# Substitutions in a minibinder against a cytochrome b5 domain protein

The target is a cytochrome b5 heme-binding domain-containing protein from Monosporascus.

Target sequence: MDYVEQRMHQEVAKAPTEYTGLITPLNLILVAITLYTTYLLYKPSPPAQLPREPPAVVFRTFTPRSLLPYNGTGGMPVYLAVRGRVFDVSAGRNFYGPGGPYENFAGRDASRGLALHSFDEEVLTKDLDGPLDTLSDLDDEAMDSLRGWEERFDSKYLVVGRLVAEGEA

Starting binder sequence: SLKELLRREFNQFMMEMHFELEDFFEEAGLDEETKEKLQKFMAKEMKKAQKEFEKELDKLFEKLFGQ

A model of the two together, with the target as the first chain:
């Protein structure tokens, strides 16, 4: 009995074996980010901040081709489209601009990628001169996700225009 | 495929965490310099996590399927 109990304590105290460590390094990274961010949140004082007036924006019509230059290169702002609405995401340039985790969406229709949680080139418009992606093949769950992401973008970023097919602008 | 499903689940988790943390920073009233530093840190760590996830996913599938 003492030998079995000691083996159980030793196994619990030891680092996990290779087969019990499935995705554990990724979980540790995510936990570390969460804990560090929580630590930062507990140390600051909570001052009130005055709202700022947003700058005036001109509402524009974009096509996939005319949207493409707004990709954060050469000092350009970063725009992307979600469900036909073009958002100015330049405030999030670290994420959506060159080198960021979402850089493939810069200057593109991000609708399919957001619906499917994919950043692959395969979800982006291949024919910039063709019709917009209808998303008609997506199931209700993917469309609900997309609508949720659109709401999140709308809460953080200004709408600067709409996306239409080439030739309809 | 199962590999692509796991990748999409990881992407969803990272995006949700990113936006929730951004919302909290705005509600906490952090100054713009601090927010910029945190955004740069988060973007860098997310890019690293994407690379590490791909490596661990490839390693797992090679171990399980001998490829």
């Amino acid at each position: 009995m003492d030998y079995v109990e000691q083996r159980m304590h030793q196994e619990v105290a030891k680092a996990p074996t290779e087969y019990t460590g499935l995705i554990t390094p990724l979980n540790l990274i995510l936990v570390a980010i969460t804990l560090y961010t929580t630590y930062l949140l507990y140390k600051p004082s909570p001052p009130a901040q005055l709202p700022r007036e947003p700058p005036a924006v001109v509402f524009r019509t974009f096509t996939p081709r005319s949207l493409l230059p707004y990709n954060g290169t050469g000092g350009m702002p970063v725009y992307l489209a979600v469900r036909g609405r073009v958002f100015d995401v330049s405030a999030g340039r670290n994420f959506y601009g060159p080198g960021g985790p979402y850089e493939n969406f810069a200057g593109r229709d991000a609708s399919r990628g957001l619906a499917l949680h994919s950043f692959d080139e395969e979800v982006l418009t291949k024919d910039l001169d063709g019709p917009l992606d209808t998303l008609s093949d997506l199931d209700d769950e993917a469309m609900d996700s997309l609508r949720g992401w659109e709401e999140r973008f709308d809460s953080k970023y200004l709408v600067v225009g709409r996306l239409v097919a080439e030739g309809e602008a | 495929s199962l590999k692509e499903l796991l990748r999409r689940e990881f992407n969803q988790f990272m995006m949700e965490m990113h936006f929730e943390l951004e919302d909290f920073f705005e509600e906490a009233g952090l100054d713009e310099e601090t927010k910029e530093k945190l955004q740069k840190f988060m973007a860098k760590e997310m890019k690293k996590a994407q690379k590490e996830f791909e490596k661990e996913l490839d390693k797992l599938f090679e171990k399980l399927f001998g490829q």

Nothing here was measured: every structure and every effect on binding is a computed prediction.

Step 1. R8K/M17F alters the first helix of the starting design, the initial incumbent, in which R8 rests on target L116 and M17 has no stable partner. The variant is predicted to bind about as well as the incumbent and is set aside. The binder shifts, with K8 against target H117 and F17 grazing target Y36. The new ring probably buries too little surface to matter.

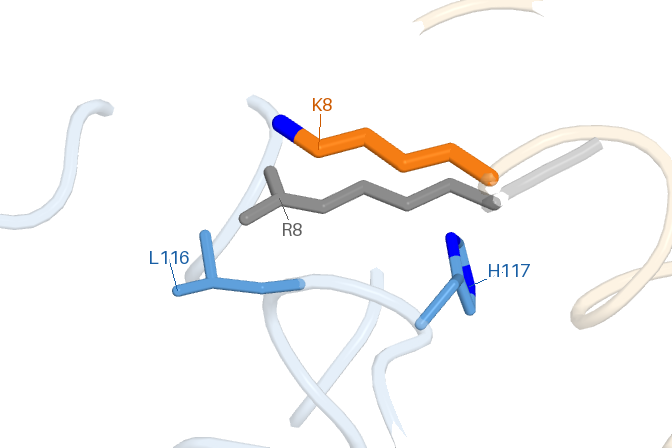
R8K near target L116 and H117, with the old binder laid onto the new pose, the old side chain gray, the new one orange and target residues blue. In every panel, a dashed line is a polar contact in that particular model; the discussion ignores those that don't recur across predictions.

Step 2. R8Y/K47M replaces the arginine on target L116 and a second-helix lysine that hydrogen-bonds to the target G100 backbone and pairs with target E103. The prediction is neutral for binding, and the incumbent stays. In a shifted pose, Y8 meets target L116 and H117, with a backbone hydrogen bond to the latter, while M47 lies along target G99, G100 and P101. Added packing may offset the lost salt bridge.

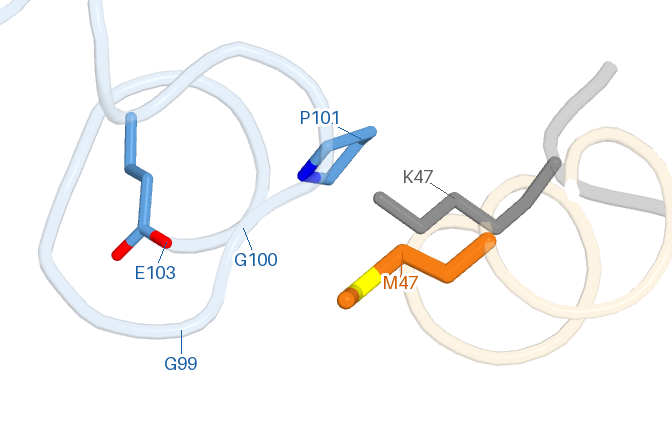
K47M beside target G99, G100, P101 and E103.

Step 3. R8T/E22Q shortens the side chain on target L116 and neutralizes a glutamate that brushes target F95 and K156. Predicted binding is on par with the incumbent's, so neither substitution is kept. The pose moves, and both new residues make only glancing contact. The long arginine at position 8 appears dispensable.

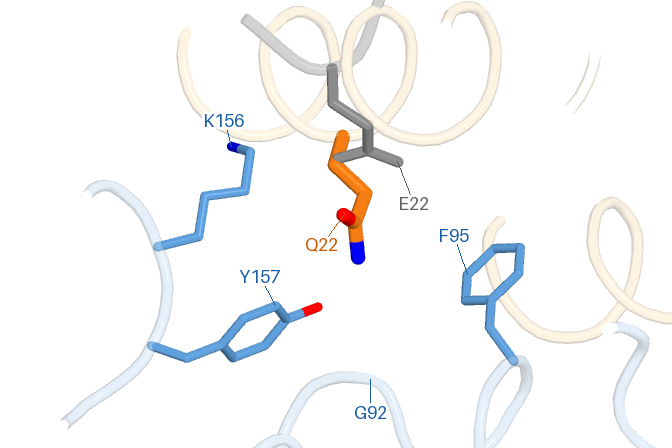
E22Q among target G92, F95, K156 and Y157.

Step 4. A43V/L60Y enlarges an alanine lying against target N94 and F95 and replaces a leucine without a lasting contact. Computed affinity is similar, leaving the incumbent in place. V43 also reaches target P101, and Y60 finds target L26, but the binder moves and its K47 loses both the hydrogen bond and the salt bridge. These gains and losses plausibly cancel.

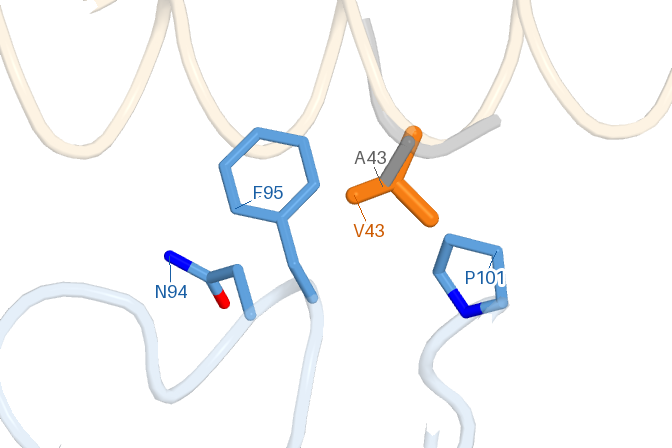
A43V near target N94, F95 and P101, with the old binder overlaid on the new pose.

Step 5. A43G/Q50M removes the methyl group on target N94 and F95 and replaces a glutamine touching target P101. Modeling suggests that the binder retains its affinity, and the incumbent stands. As the pose adjusts, G43 keeps only faint contact, while M50 spans target P101 and F119. The methionine's hydrophobic reach may repay what glycine gives up.

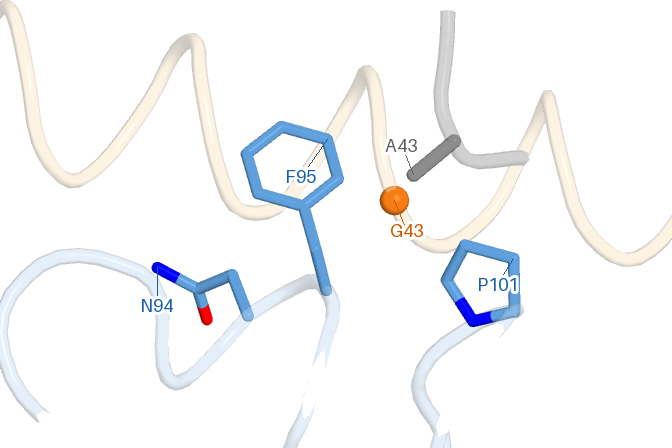
A43G facing target N94, F95 and P101.

Step 6. M15E/E26D changes a methionine nestled among target Y102, F119 and W149 and shortens an acid paired with target K156. The variant is predicted to bind less avidly than the incumbent and is dropped. E15 hydrogen-bonds to target H117 and still touches F119 and W149, but leaves Y102; binder E16 also parts from target W149. Since D26 preserves the salt bridge, the likelier cause is the cost of stripping water from a carboxylate among aromatic rings, although M15E is not tested alone.

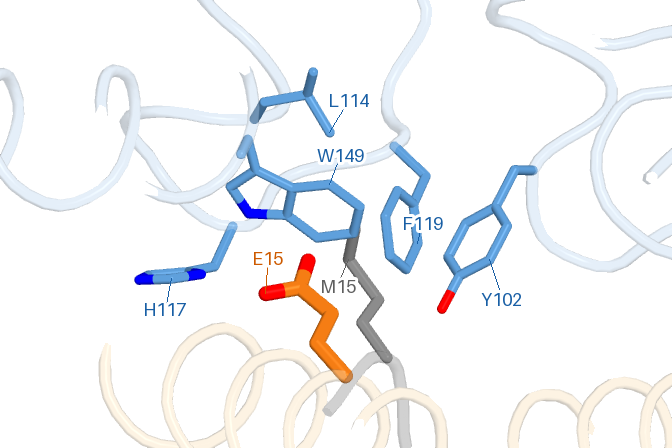
M15E among target Y102, L114, H117, F119 and W149.

Step 7. F13V/L60T trims two hydrophobic residues, neither in steady contact with the target. The pair rates as neutral for predicted binding and is not adopted. V13 skims target I33, T60 stays clear, and in the altered pose binder H18 loses its hydrogen bond to target Y102. That bond has also vanished in other neutral variants, so it seems to contribute little.

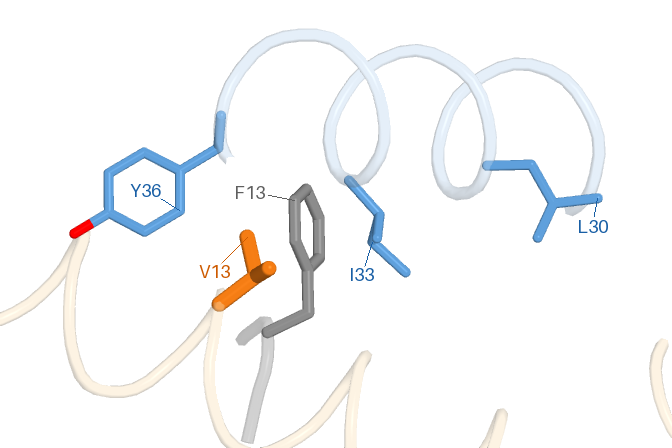
F13V near target L30, I33 and Y36.

Step 8. Q12S/A49Y shrinks a glutamine resting on target H117 and puts a ring on an unengaged alanine. Expected binding matches that of the incumbent, which remains. S12 still meets target H117. With the binder repositioned, Y49 lies against target L26 and L30 and hydrogen-bonds to the L26 backbone, while binder E16 leaves target W149. The new patch may be too peripheral to yield a net gain.

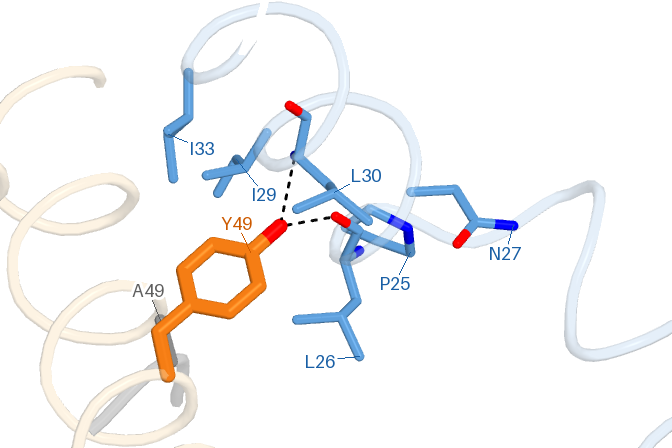
A49Y beside target P25, L26, N27, I29, L30 and I33.

Step 9. L21F/A43G enlarges a leucine with no regular partner and again removes the methyl on target N94 and F95. Modeled affinity is close to the incumbent's, and nothing is carried forward. F21 remains unengaged and G43 makes scant contact, while the backbones of binder M14 and M15 gain hydrogen bonds to target Y102. Position 43 appears tolerant of small side chains from glycine to valine.

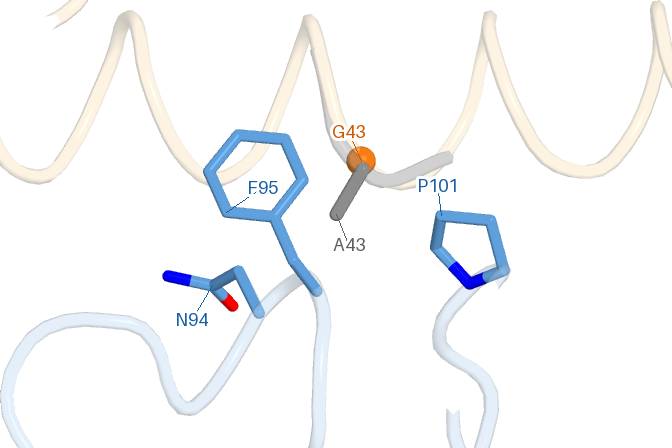
A43G near target N94, F95 and P101, with the old binder superposed on the new pose.

Step 10. L6F/L38F replaces a leucine in each helix, both outside the interface. In the model, affinity holds level, and the incumbent is unchanged. Neither phenylalanine engages the target, which probably explains the indifference. A shift brings binder M15 against target L114, a contact seen in several neutral variants.

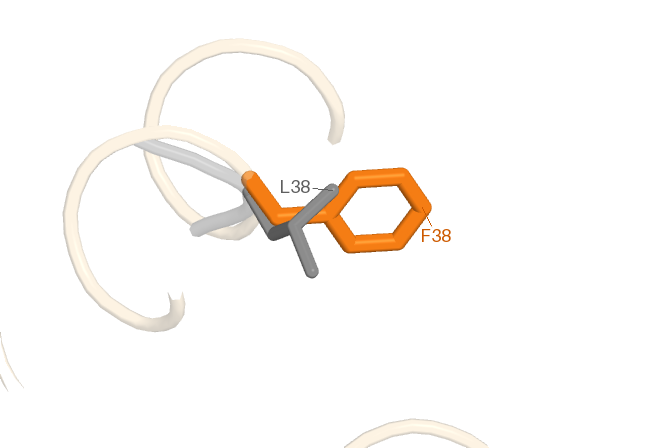
L38F with the old binder laid onto the new pose and no target residue close enough to draw.

Step 11. Q12L/K63H changes the glutamine on target H117 and an unengaged lysine near the binder's C terminus. The variant is expected to bind about as avidly as the incumbent and is left behind. L12 keeps the contact and H63 makes none; the pose slides, bringing binder F13 to target A32 and binder E56 to target P25. Glutamine, serine and leucine all fit position 12, suggesting little chemical selectivity there.

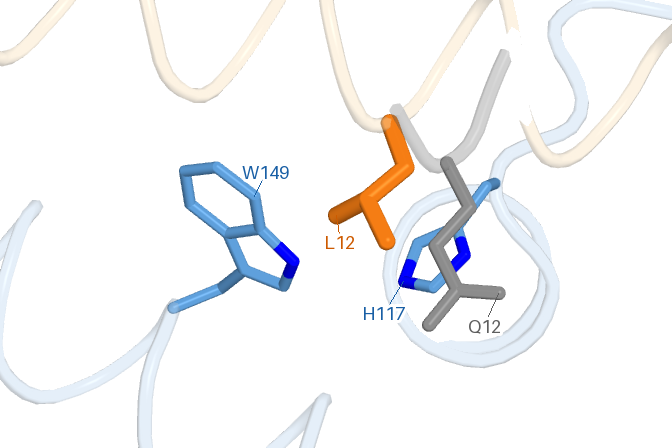
Q12L beside target H117 and W149.

Step 12. R8V/F19M replaces the arginine on target L116 and a phenylalanine seated against target W149, R152, F153 and K156. The predicted verdict on binding is neutral, so the incumbent holds. In a changed pose, V8 only grazes target L116 and H117, and M19 retains target W149 and R152. A flexible hydrophobic chain can apparently stand in for the ring.

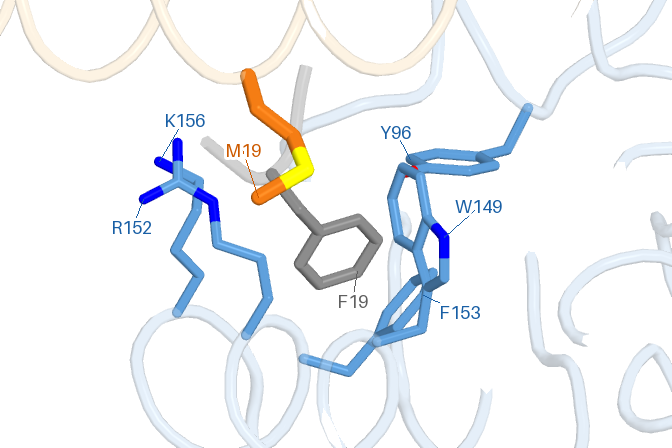
F19M among target Y96, W149, R152, F153 and K156.

Step 13. N11Y/K40L replaces an asparagine that touches target H117 and F119 and hydrogen-bonds to the H117 backbone, along with a lysine just reaching target N94. Computed binding is level with the incumbent's, and the pair is not retained. Y11 keeps the packing without the hydrogen bond, and L40 settles on target N94. The shifted binder also pairs its R7 with target D120 and sets its M14 on target F119, which may compensate.

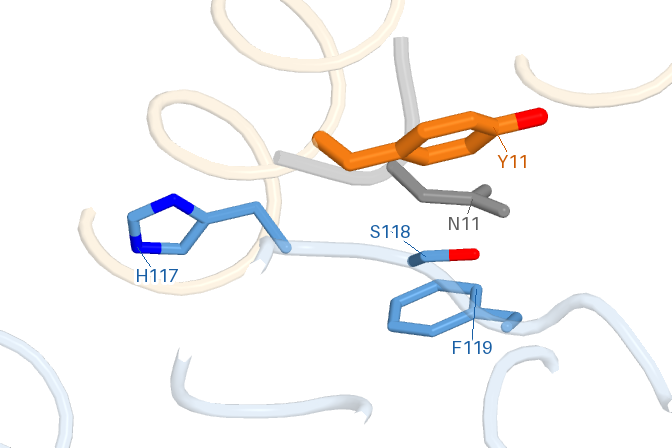
N11Y against target H117, S118 and F119.

Step 14. A28W/G29H adds bulk at the end of the first helix and in the adjoining loop, where neither original residue holds a target contact. Predicted affinity is comparable, and the incumbent continues. Neither new ring finds a stable partner, suggesting that this turn is poorly placed to extend the interface.

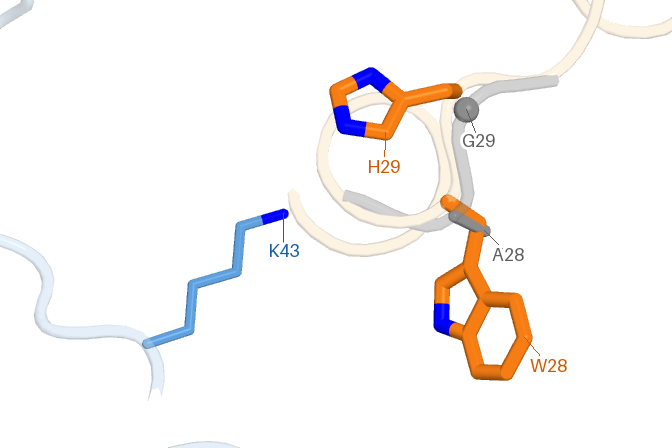
A28W/G29H near target K43, with the old binder overlaid on the new pose.

Step 15. F13R/A49F revisits two positions that lack persistent contacts in the incumbent. Modeling indicates essentially unchanged affinity, so neither substitution is taken up. R13 stays free, while in a shifted pose F49 meets target L26 and I29 and binder M17 meets target I33. As in step 8, extra contact with this hydrophobic stretch seems to bring little.

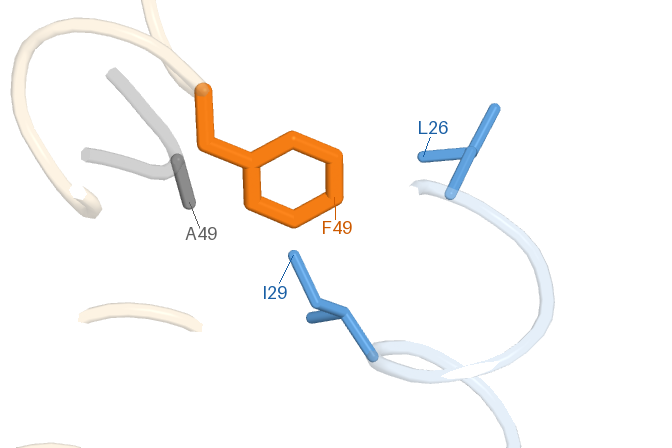
A49F beside target L26 and I29.

Step 16. R8K/F19M changes the arginine on target L116 and the phenylalanine on target W149, R152, F153 and K156. This variant is expected to bind about as well as the incumbent, which is retained. The binder moves, leaving K8 in slight contact with target L116 and H117. M19 reaches all of the ring's former partners and adds a backbone hydrogen bond to target R152, again suggesting an even exchange.

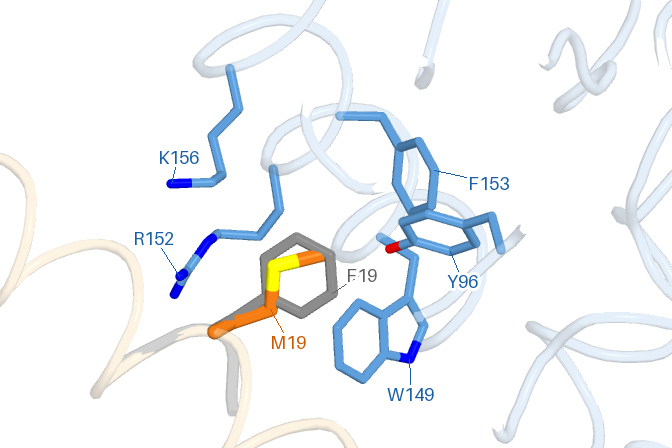
F19M with target Y96, W149, R152, F153 and K156.

Step 17. F19M/E26D replaces that same phenylalanine and shortens the glutamate paired with target K156. The prediction makes this pair a winner for binding, and it becomes the incumbent. M19 lies against target W149, R152 and F153, D26 keeps the salt bridge, and binder M15 gains target H117. Neither substitution gave a gain with its earlier partners, so neither can take sole credit. They may jointly ease the fit around target K156, but the contacts do not clearly explain the result.

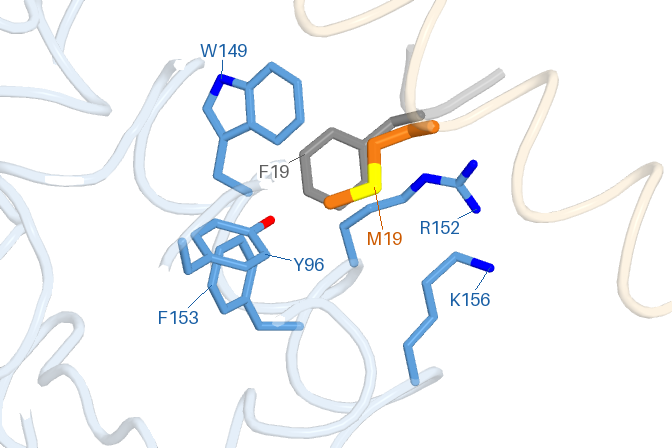
F19M facing target Y96, W149, R152, F153 and K156.

Step 18. H18N/E20F replaces a histidine that lies against target F95 and Y102 and hydrogen-bonds to the latter, plus a glutamate resting on target Y39. Predicted binding is far worse than the incumbent's, and the variant is discarded. N18 touches both rings without the hydrogen bond, F20 meets target L35, Y36 and Y39, and binder Q39 and M42 come away from target F95. Losing that hydrogen bond was harmless earlier, so looser packing around target F95 is a more plausible cause. Either substitution could be responsible.

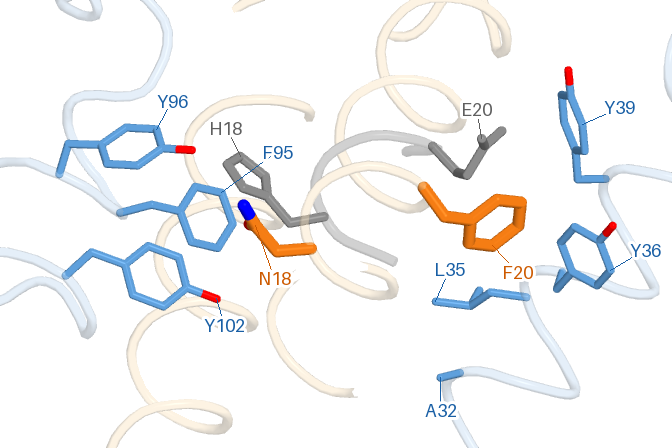
H18N/E20F with target A32, L35, Y36, Y39, F95, Y96 and Y102.

Step 19. E22L/M46E removes an acid leaning on target K156 and introduces one where methionine contacts target F95, P101 and Y102. Computed affinity is higher, and the variant takes over as incumbent. L22 lies against target F95 and K156, while E46 keeps target P101 and hydrogen-bonds to target Y102. As the pose shifts, binder H18 transfers its hydrogen bond to target Y96, and binder M19 leaves target W149. Leucine plausibly takes over the covering of the phenyl ring while glutamate satisfies the tyrosine hydroxyl, though their contributions are not separated.

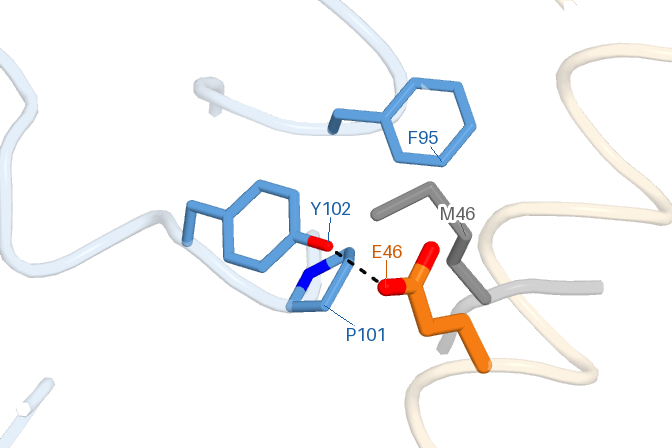
M46E beside target F95, P101 and Y102.

The best design overall carries F19M/E22L/E26D/M46E. It is predicted to bind better than the starting design, and its interface is modeled with confidence.

Final binder sequence: SLKELLRREFNQFMMEMHMELLDFFDEAGLDEETKEKLQKFMAKEEKKAQKEFEKELDKLFEKLFGQ

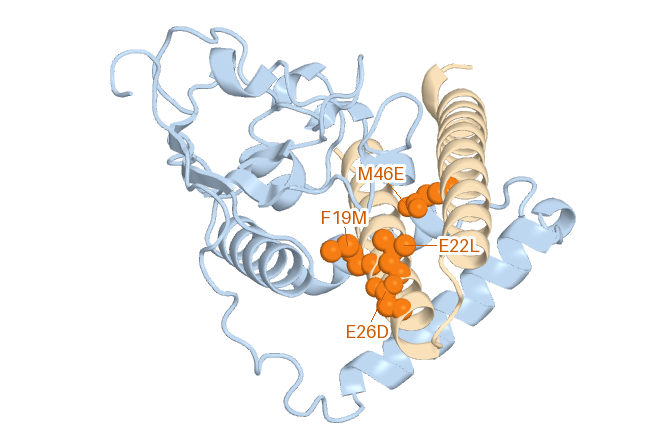
The whole final complex, with the target pale blue, the binder pale orange and side chains that differ from the start as orange spheres.

The predictions favor a binder that covers the target's aromatic residues with mostly hydrophobic side chains. Binder M15 sits among target Y102, L114, F119 and W149, while binder H18, L22, Q39, M42 and A43 surround target F95. Position 19 suits a hydrophobic chain beside target R152, with methionine favored when accompanied by D26.

Around this core, the models favor matched polar groups. Binder acids E20, D23 and D26 face target R152 and K156, binder K47 pairs with target E103, and binder N11 hydrogen-bonds to the target H117 backbone, though the last two contacts appear exchangeable for others. Glutamate at 46, introduced together with L22, offers target Y102 a hydrogen-bond acceptor.

The changes to avoid, on the evidence of paired substitutions, are a negative charge at position 15 and, above all, asparagine at 18 combined with phenylalanine at 20. Positions 8 and 12 accept varied side chains, and added bulk at the binder's turn or toward target L26 brings no predicted gain in affinity.